# An antibody Fv against an archaeal WGR domain

A histidine stands where a glycine-rich loop runs into a strand of the target, a WGR domain-containing protein from a Thorarchaeota archaeon. Its ring can both stack and hydrogen-bond, and the surrounding surface mixes aromatic and basic side chains.

Target sequence: MGTNSKSTGQLIQVNPINGTQQFWNGELNGKSVTIHFGKVGTPGHRGSREFPSANAAEQFLALRVRQKLEEGYKPLPLRNNRR

Starting Fv: VH: EVKLVESGGGLVQPGGSLRLSCATSGFTFSEYNMAWVRQPPGKALEWLAFINDEEIFGTTDYSASVKGRFTISRDNSQSILYLQMNTLRAEDSATYYCARANRVDDDLDYWGQGTLVTVSA VL: QVLMTQTPLSLPVSLGDQASISCRSSQSLKDLYGKSYLEWYLQKPGQSPKLLIYKASERASGVPDRFSGSGSGTDFTLKISRVEAEDLGVYYCFQNFYSPGTFGGGTKLEIK

Co-folded model of the target and the binder:
């Protein structure tokens, strides 16, 4: 039996002005990518997309992870949300 | 200045179809979740449909009253939100509003002026 | 779906009165940190709705401080400390913490 899916783990961004915490995570399952994101501590928003191939799905998720890190997301402890 | 402008309302027969548009400006449309809300004359507001931003692939959800008949969609290149309404019924007669969900807390922070849809024989 | 119940349905007032509107949800709107995601909207006659309050108690930009929201979990209140003519209209509570989003039935604030 092999690996069922591959997860980025949860990434956290803390807004440097107001301290608001956003979470983001991605999950690769074959040709499918599922993204779950939102305000820390809430149900957030979840969506999935099926790609033409598993390689396309993996490339997409890798790109999105890089973009999130550039936006300041990090695997950091949770903090209080503010707006 | 954030602006939302609905159009496409009008008179339509039962069983007919209509497509509403919501032209937006003053914000990066693709980064915002969007909603359609309707209000029959003299009645309460009714949430109808929601479309997520591209972060989660523009996935959608609907109220039970319109699921299977209405389709929310977006054109991020043109910054336009749509509502395709099929199999219209008399109870669909209402003013239809588009609204933007705030990126942080999902409150409907900006609304259009509304477009009137009247379904009658 | 989350049921939102507003009371009263109609609230006749004189200008200068205090007003209080109640909203109850069938499920808790409270996040893990104790913040409740309940919004209040005002629809003035002939106009589209406008956001007044978000997160139960936060005033939206440009909303006068005579409006205050309170409550947590399932029980919420909007208060107007001194009603002015521009405050007349229909008030709605709303949640989209859970999908599908749901509005309350509305409370019409009107002159006696």
């Amino acid at each position: 039996m092999g690996t069922n899916s591959k997860s980025t783990g949860q990434l956290i961004q803390v807004n440097p002005i107001n301290g608001t915490q956003q979470f983001w995570n991605g999950e690769l399952n074959g040709k499918s990518v599922t993204i779950h994101f939102g305000k820390v501590g809430t149900p957030g928003h979840r969506g999935s997309r099926e790609f033409p191939s598993a390689n396309a799905a993996e490339q997409f998720l890798a790109l999105r992870v890089r973009q999130k890190l550039e936006e300041g997301y990090k695997p950091l402890p949770l903090r209080n949300n503010r707006r | 200045e954030v602006k939302l402008v609905e159009s496409g309302g009008g008179l339509v027969q039962p069983g007919g179809s209509l497509r509403l548009s919501c032209a937006t400006s003053g914000f990066t449309f693709s980064e915002y979740n969007m909603a359609w809300v309707r209000q029959p004359p003299g009645k309460a507001l009714e949430w109808l449909a929601f479309i997520n931003d591209e972060e989660i692939f523009g996935t959608t959800d609907y109220s039970a009253s319109v699921k299977g008949r209405f389709t929310i969609s977006r054109d991020n290149s043109q910054s336009i939100l749509y509502l395709q309404m099929n199999t219209l019924r008399a109870e669909d007669s209402a003013t239809y509003y588009c609204a933007r969900a705030n990126r942080v807390d999902d409150d409907l922070d900006y609304w259009g002026q509304g477009t009137l849809v009247t379904v009658s024989a | 779906q989350v049921l939102m119940t507003q009371t009263p349905l109609s609230l006749p007032v004189s200008l200068g009165d205090q007003a209080s509107i109640s909203c109850r949800s069938s499920q808790s709107l409270k996040d893990l940190y104790g913040k409740s995601y309940l919004e209040w909207y005002l629809q003035k006659p002939g106009q589209s709705p406008k956001l007044l309050i978000y997160k139960a108690s936060e005033r939206a930009s440009g909303v006068p401080d005579r409006f205050s929201g309170s409550g947590s979990g399932t029980d919420f209140t909007l208060k107007i400390s001194r009603v002015e003519a521009e405050d007349l209209g229909v008030y709605y509570c709303f949640q989209n913490f859970y999908s599908p989003g749901t509005f309350g039935g509305g409370t019409k604030l009107e002159i006696k």

Every structure and outcome here was predicted by computer, and none was measured. Binder residues carry the prefix VH or VL and are numbered sequentially along each chain; unprefixed residues belong to the target. Each variant was built on and compared with the parent sequence, the best design up to that point. The starting Fv could not be placed on the target with confidence.

## VH N33F + VH I56V + VH V104I

With VH N33F + VH I56V + VH V104I included, the binder was predicted to outbind the parent sequence. A defined complex emerged. VH F33 in CDR-H1 lay against F37 and H45, VH V56 in CDR-H2 met I35, F37, H45 and R46, and VH I104 in CDR-H3 grazed Q22 and K39. Nonpolar cover for the target's rings plausibly helped, though no edit could be credited alone. All three were kept.

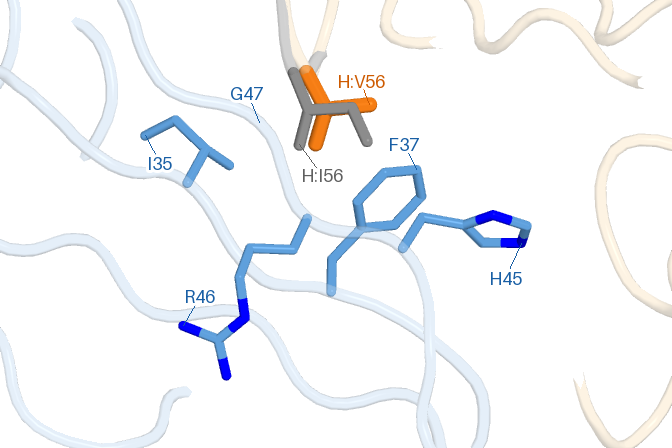
VH I56V beside target I35, F37, H45, R46 and G47, with the old side chain gray, the new one orange and target residues blue. In every panel, a dashed line is a polar contact in that particular model; some don't hold up in repeat predictions, and the text doesn't count them.

## VL Y37E + VL F97L

The VL Y37E + VL F97L variant was expected to bind about as well as the parent sequence. In CDR-L1, tyrosine packing against K39 gave way to a glutamate salt bridge. In CDR-L3, leucine reached P43 as well as T42, which phenylalanine had already touched. Elsewhere, VH T59 lost contact with G47. Neither edit was adopted.

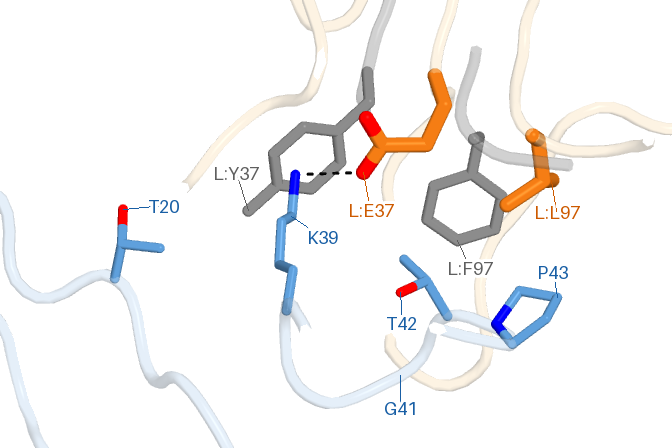
VL F97L and VL Y37E with target T20, K39, G41, T42 and P43.

## VL Y37E

VL Y37E alone left the binder likely on par with the parent sequence. The salt bridge to K39 formed again, while VH R103 gained contact with F37 and VL Y98 left P43. Pairing charges costs desolvation, so the bridge may only have repaid the lost aromatic packing. The parent sequence stood.

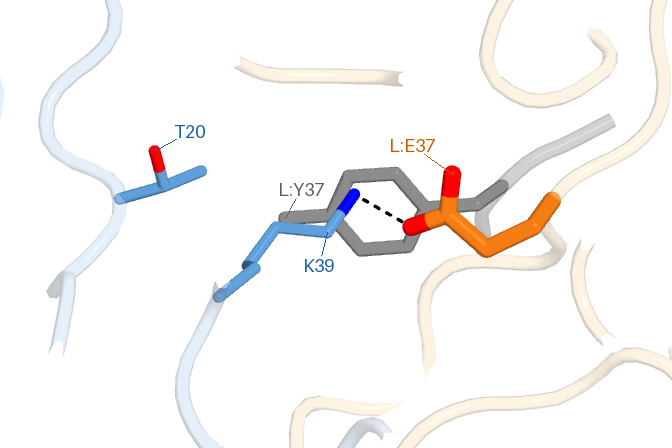
VL Y37E with target T20 and K39.

## VH A101L

VH A101L appeared to impair predicted binding. This CDR-H3 alanine had made no lasting contact with the target, yet with leucine there the complex could no longer be modelled reliably. Lost contacts at this position could not explain that; the larger side chain may have disturbed the loop's conformation. Alanine stayed.

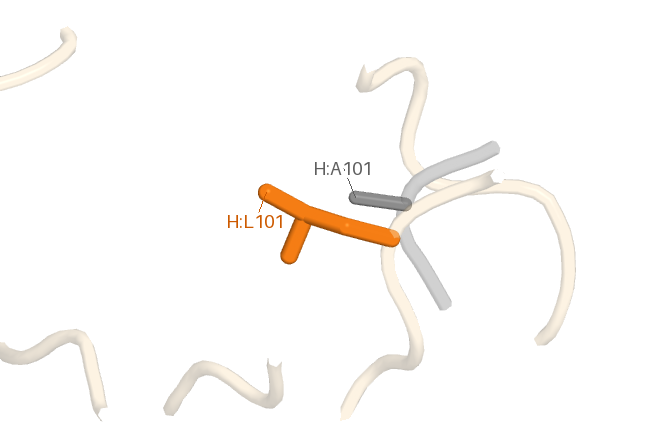
VH A101L, with no target residue near enough to be drawn.

## VH N52G + VL L32S + VL Y37E

For VH N52G + VL L32S + VL Y37E, the forecast was better binding. Glycine in CDR-H2 surrendered the asparagine's hydrogen bond and packing with H45. Serine in CDR-L1 only brushed V40 and G41, where leucine had rested on G41, and VL E37 paired with K39.

Nearby, VH T59 gained packing with R46 in place of G47, VH I104 settled against Q22, and VH V56 left I35. Since VL Y37E alone had been neutral, the smaller side chains probably contributed, perhaps by letting the loops reseat. All three edits were carried forward.

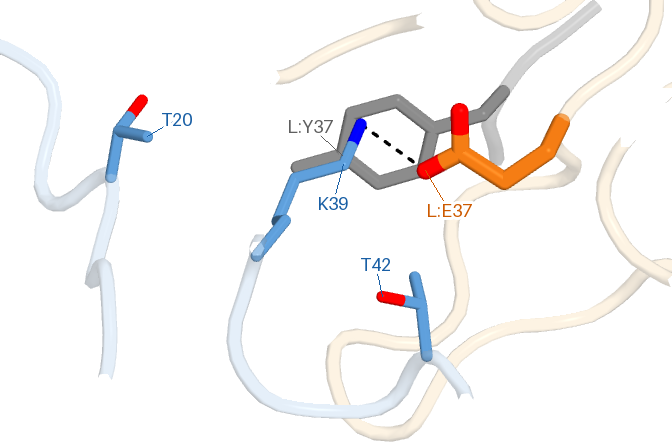
VL Y37E with target T20, K39 and T42.

## VH E55H + VH V56N + VH D105S

Carrying VH E55H + VH V56N + VH D105S, the binder was expected to fall far short of the parent sequence. VH E55 had bridged the helix residues R64 and K68, hydrogen-bonded to W24 and touched I35 and F37; histidine engaged only R64. VH N56 took over the W24 bond and met I35 and F37, but lacked valine's contacts with H45 and R46.

Serine in CDR-H3 gave up the aspartate's salt bridge to K39, and the whole pose shifted. Removing acids from a basic surface was the likeliest cause. The variant was discarded.

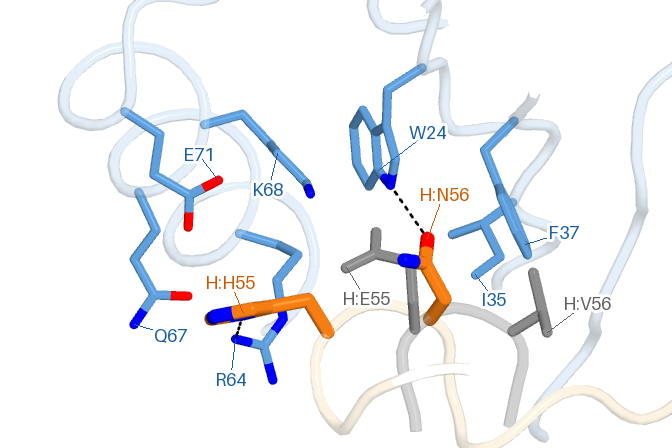
VH E55H and VH V56N with target W24, I35, F37, R64, Q67, K68 and E71.

## VH F33Y + VH D53G + VH D106L

The VH F33Y + VH D53G + VH D106L variant was predicted to bind far less avidly than the parent sequence. No dependable complex remained. VH F33 had lain against F37 and H45, VH D53 had skimmed F37, and VH D106 had hydrogen-bonded to H45. A leucine side chain cannot make that bond, which suggested one cause, although the added hydroxyl or flexible glycine could also have mattered. None was kept.

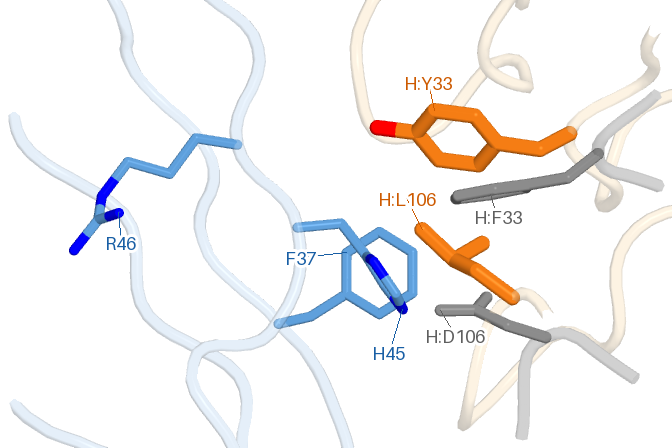
VH F33Y and VH D106L with target F37, H45 and R46.

## VH E55Y + VH T59I + VH D105G

VH E55Y + VH T59I + VH D105G was predicted to make a much poorer binder than the parent sequence. The Fv had no trustworthy placement. The acids serving R64, K68 and K39 were gone again, and isoleucine lacked the hydroxyl of VH T59, a residue that had hydrogen-bonded to the R46 backbone. These polar losses probably added up, and the edits were dropped.

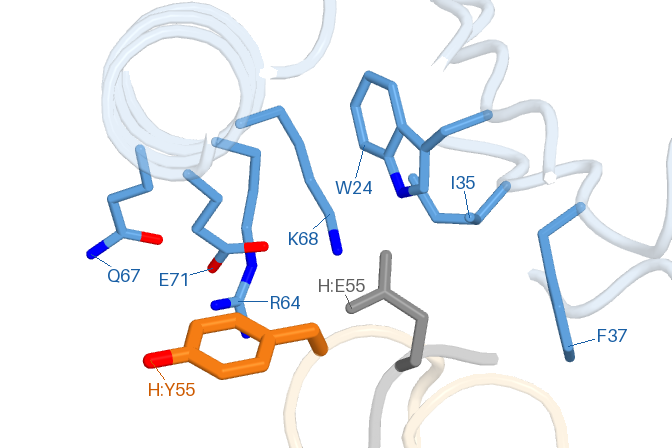
VH E55Y with target W24, I35, F37, R64, Q67, K68 and E71.

## VH F57Y + VH D106F + VL K55R

VH F57Y + VH D106F + VL K55R appeared to impair predicted binding severely. No convincing pose survived. VH F57 had nestled among V33, I35, G47, S48, R49 and F60, where a hydroxyl might be hard to accommodate. VH D106F removed a hydrogen bond to H45, while VL K55R in CDR-L2 preserved a positive charge that had sat close to K39. The effects could not be separated, and the parent sequence stood.

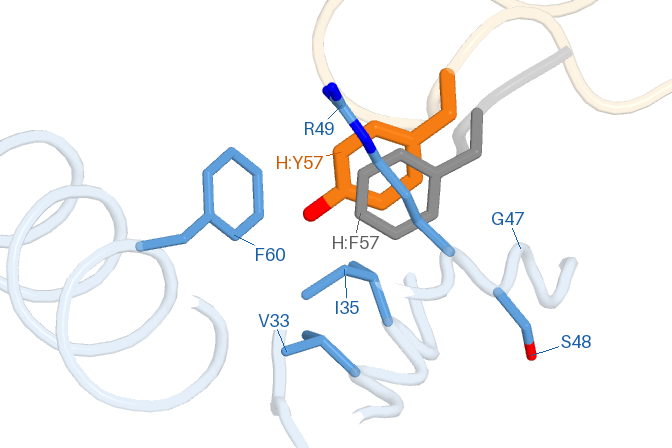
VH F57Y with target V33, I35, G47, S48, R49 and F60.

## VL F97L

For VL F97L, the prediction came down to better binding. Leucine touched T42 and P43 just as phenylalanine had, but VL S32 now pressed against G41 and formed a backbone-to-backbone hydrogen bond with it. VH F33 and VH V56 drew away from F37, and VL Y33 lost its packing with Q21.

The benefit may have come from closer seating on the target's loop. The same edit had brought no gain alongside VL Y37E earlier, so its value seemed to depend on context. It was adopted.

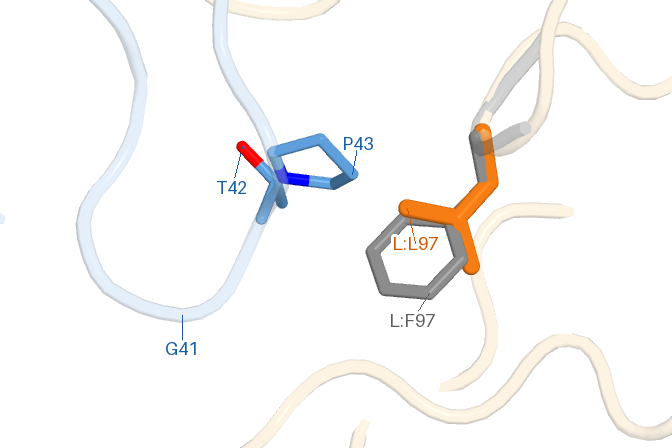
VL F97L with target G41, T42 and P43.

## VL Y33L + VL S99K

With VL Y33L + VL S99K in place, the binder was predicted to outperform the parent sequence. Leucine in CDR-L1 forfeited the tyrosine's hydrogen bond to Q21 but covered G41 as well as V40, a reasonable match for a loop with few polar side chains. Lysine in CDR-L3 just reached H45, where serine had made no regular contact. VH E54 also gained a salt bridge to R49. Both edits were kept, their separate shares unknown.

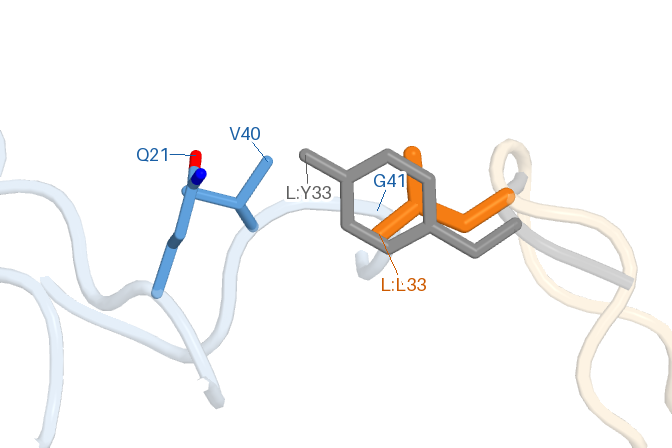
VL Y33L with target Q21, V40 and G41.

## VH R103Y + VL L97F

The VH R103Y + VL L97F variant was predicted to bind less avidly than the parent sequence. Tyrosine in CDR-H3 retained the arginine's contact with F37 and removed a positive charge near K68, while phenylalanine met T42 and P43 as leucine had. Despite some new packing elsewhere, the bridge from VH E54 to R49 disappeared and VH I104 left F37. Undoing the earlier leucine gain may have contributed. Neither edit was kept.

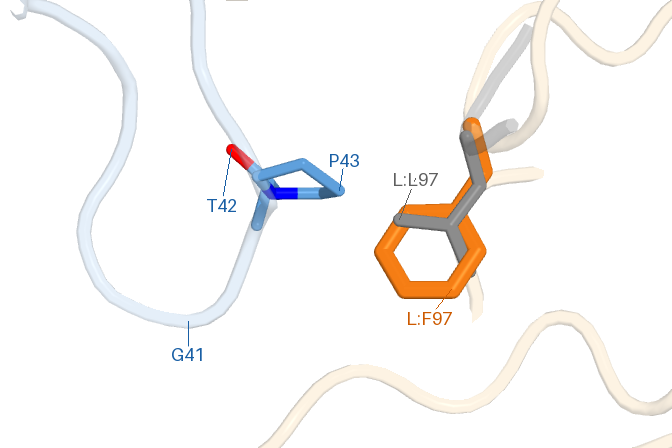
VL L97F with target G41, T42 and P43.

## VH F33N + VH D53T + VL K35E

VH F33N + VH D53T + VL K35E was expected to give a better binder than the parent sequence. The restored asparagine only grazed H45, so the phenylalanine was evidently dispensable by this stage. Neither VH 53 nor VL 35 held a stable target contact before or after.

VH I104 moved from Q22 to T20, and VH R103 withdrew from F37 and the like-charged K68. Less repulsion from a basic target, including the charge reversal at VL 35, was a possible explanation, but direct contacts did not settle it. All three edits were carried forward.

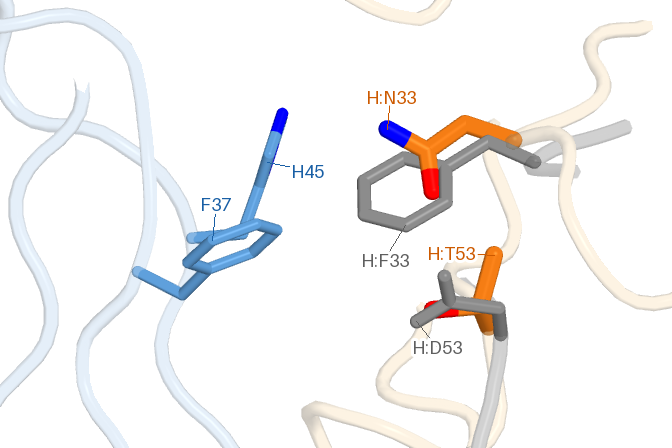
VH F33N and VH D53T with target F37 and H45.

## VH F50Y + VH E54H + VL K99R

VH F50Y + VH E54H + VL K99R appeared to weaken predicted binding greatly. In CDR-H2, VH F50 had leaned on H45 and VH E54 had paired with R49; neither replacement held on to the target. The Fv shifted, leaving VL R99 lightly touching E70, whereas the lysine had been beside G44 and H45. The lost CDR-H2 contacts may have released the original pose. The variant was set aside.

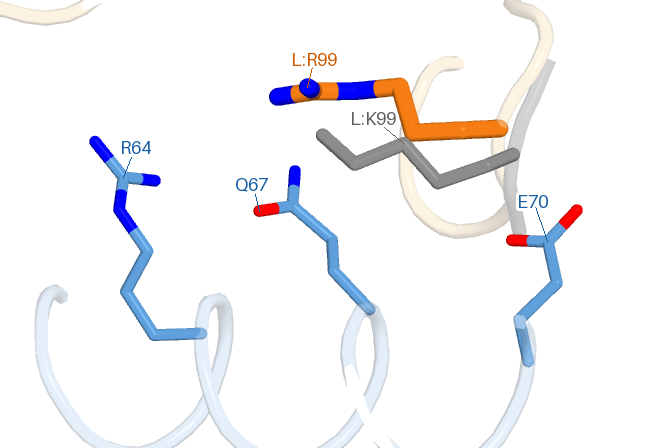
VL K99R, with the old binder laid onto the new pose, beside target R64, Q67 and E70.

## VL L97Y

For VL L97Y, the expectation was essentially no change in binding. Tyrosine touched T42 and P43, where leucine now touched only T42, and VH I104 regained Q22. The position could thus accept an aromatic ring, so size alone did not explain leucine's earlier advantage over phenylalanine. Leucine stayed.

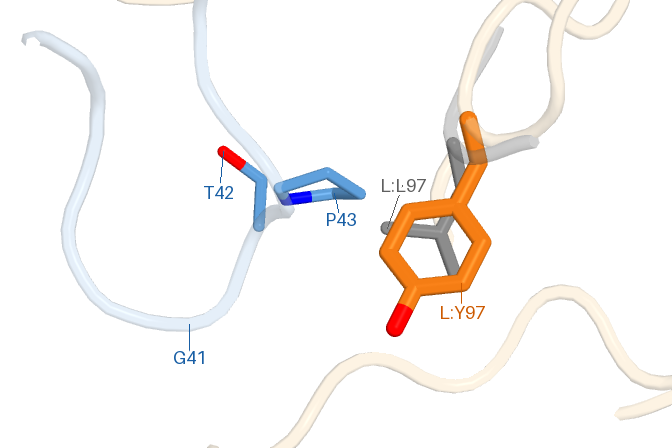
VL L97Y with target G41, T42 and P43.

## VH F57N + VH D105T + VL D31E

With VH F57N + VH D105T + VL D31E included, the binder was predicted to underperform the parent sequence by a wide margin. No reliable complex formed. Asparagine seemed too small and polar to replace the ring beside V33, I35 and F60, and threonine could not form a salt bridge with K39. Glutamate lengthened a CDR-L1 residue that had rested on G41. All three were discarded.

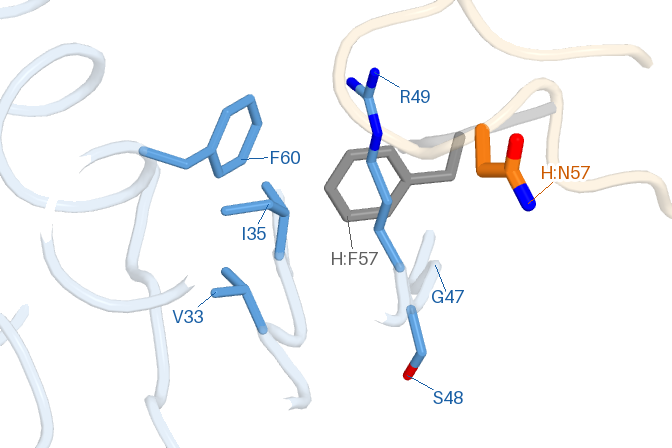
VH F57N with target V33, I35, G47, S48, R49 and F60.

## VH F50N + VH E54R + VH T59W

The VH F50N + VH E54R + VH T59W variant was expected to bind much less avidly than the parent sequence. Its position on the target was unresolved. The edits removed the ring against H45, made the partner of R49 positive, and put a bulky indole where threonine had bonded to the R46 backbone. Any of these could have disrupted CDR-H2 recognition, and none was retained.

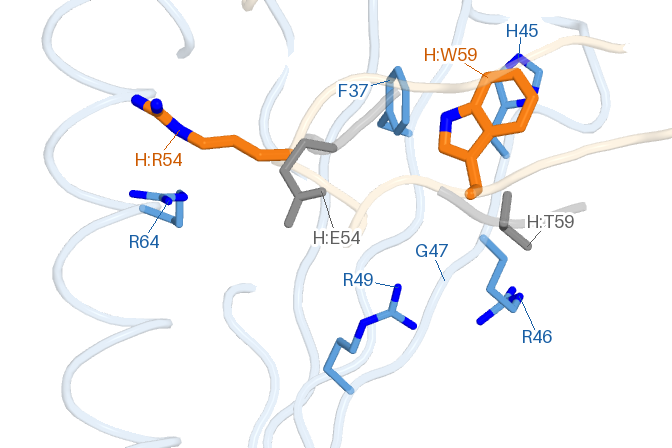
VH T59W and VH E54R with target F37, H45, R46, G47, R49 and R64.

## What the target wants from a binder

The best design came from the VH F33N + VH D53T + VL K35E variant. It had a confidently modelled interface and was predicted to bind far better than the starting Fv.

Final Fv: VH: EVKLVESGGGLVQPGGSLRLSCATSGFTFSEYNMAWVRQPPGKALEWLAFIGTEEVFGTTDYSASVKGRFTISRDNSQSILYLQMNTLRAEDSATYYCARANRIDDDLDYWGQGTLVTVSA VL: QVLMTQTPLSLPVSLGDQASISCRSSQSLKDSLGESELEWYLQKPGQSPKLLIYKASERASGVPDRFSGSGSGTDFTLKISRVEAEDLGVYYCFQNLYKPGTFGGGTKLEIK

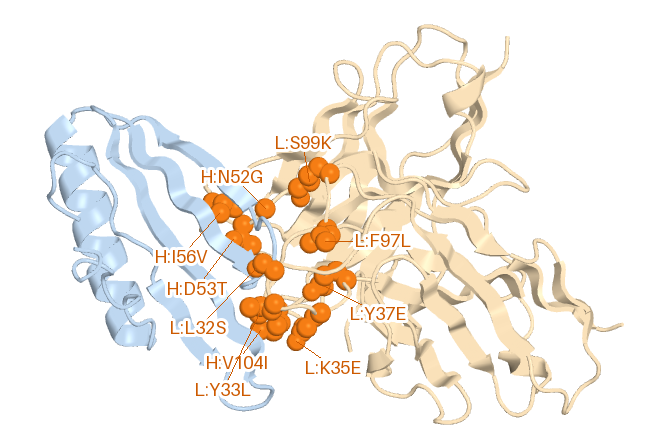
The whole final complex, with the target pale blue, the binder pale orange and side chains that differ from the start as orange spheres.

The predictions favored acids facing the target's basic residues: VH E54 at R49, VH E55 at R64 and K68, and VH D105 at K39. VL E37 also paired with K39, though it was neutral when tested alone. VH F57 supplied a nonpolar ring to the patch around V33, I35 and F60. H45 was met by nonpolar VH F50 and VH V56 and a hydrogen bond from VH D106, while the R46 backbone took a bond from the small, polar VH T59.

Along the loop from V40 to T42, the predictions favored compact side chains and backbone pairing: VL D31 and VL S32 at G41, and leucines at VL 33 and VL 97, with tyrosine an equal alternative at the latter.

The models argued against enlarging VH A101 to leucine and against replacing VH F50, VH E54, VH E55, VH F57, VH T59, VH D105 or VH D106. Every variant that altered one of those seven was predicted to bind far worse, but each carried several edits, so the case for preserving them was stronger as a group than for any single residue.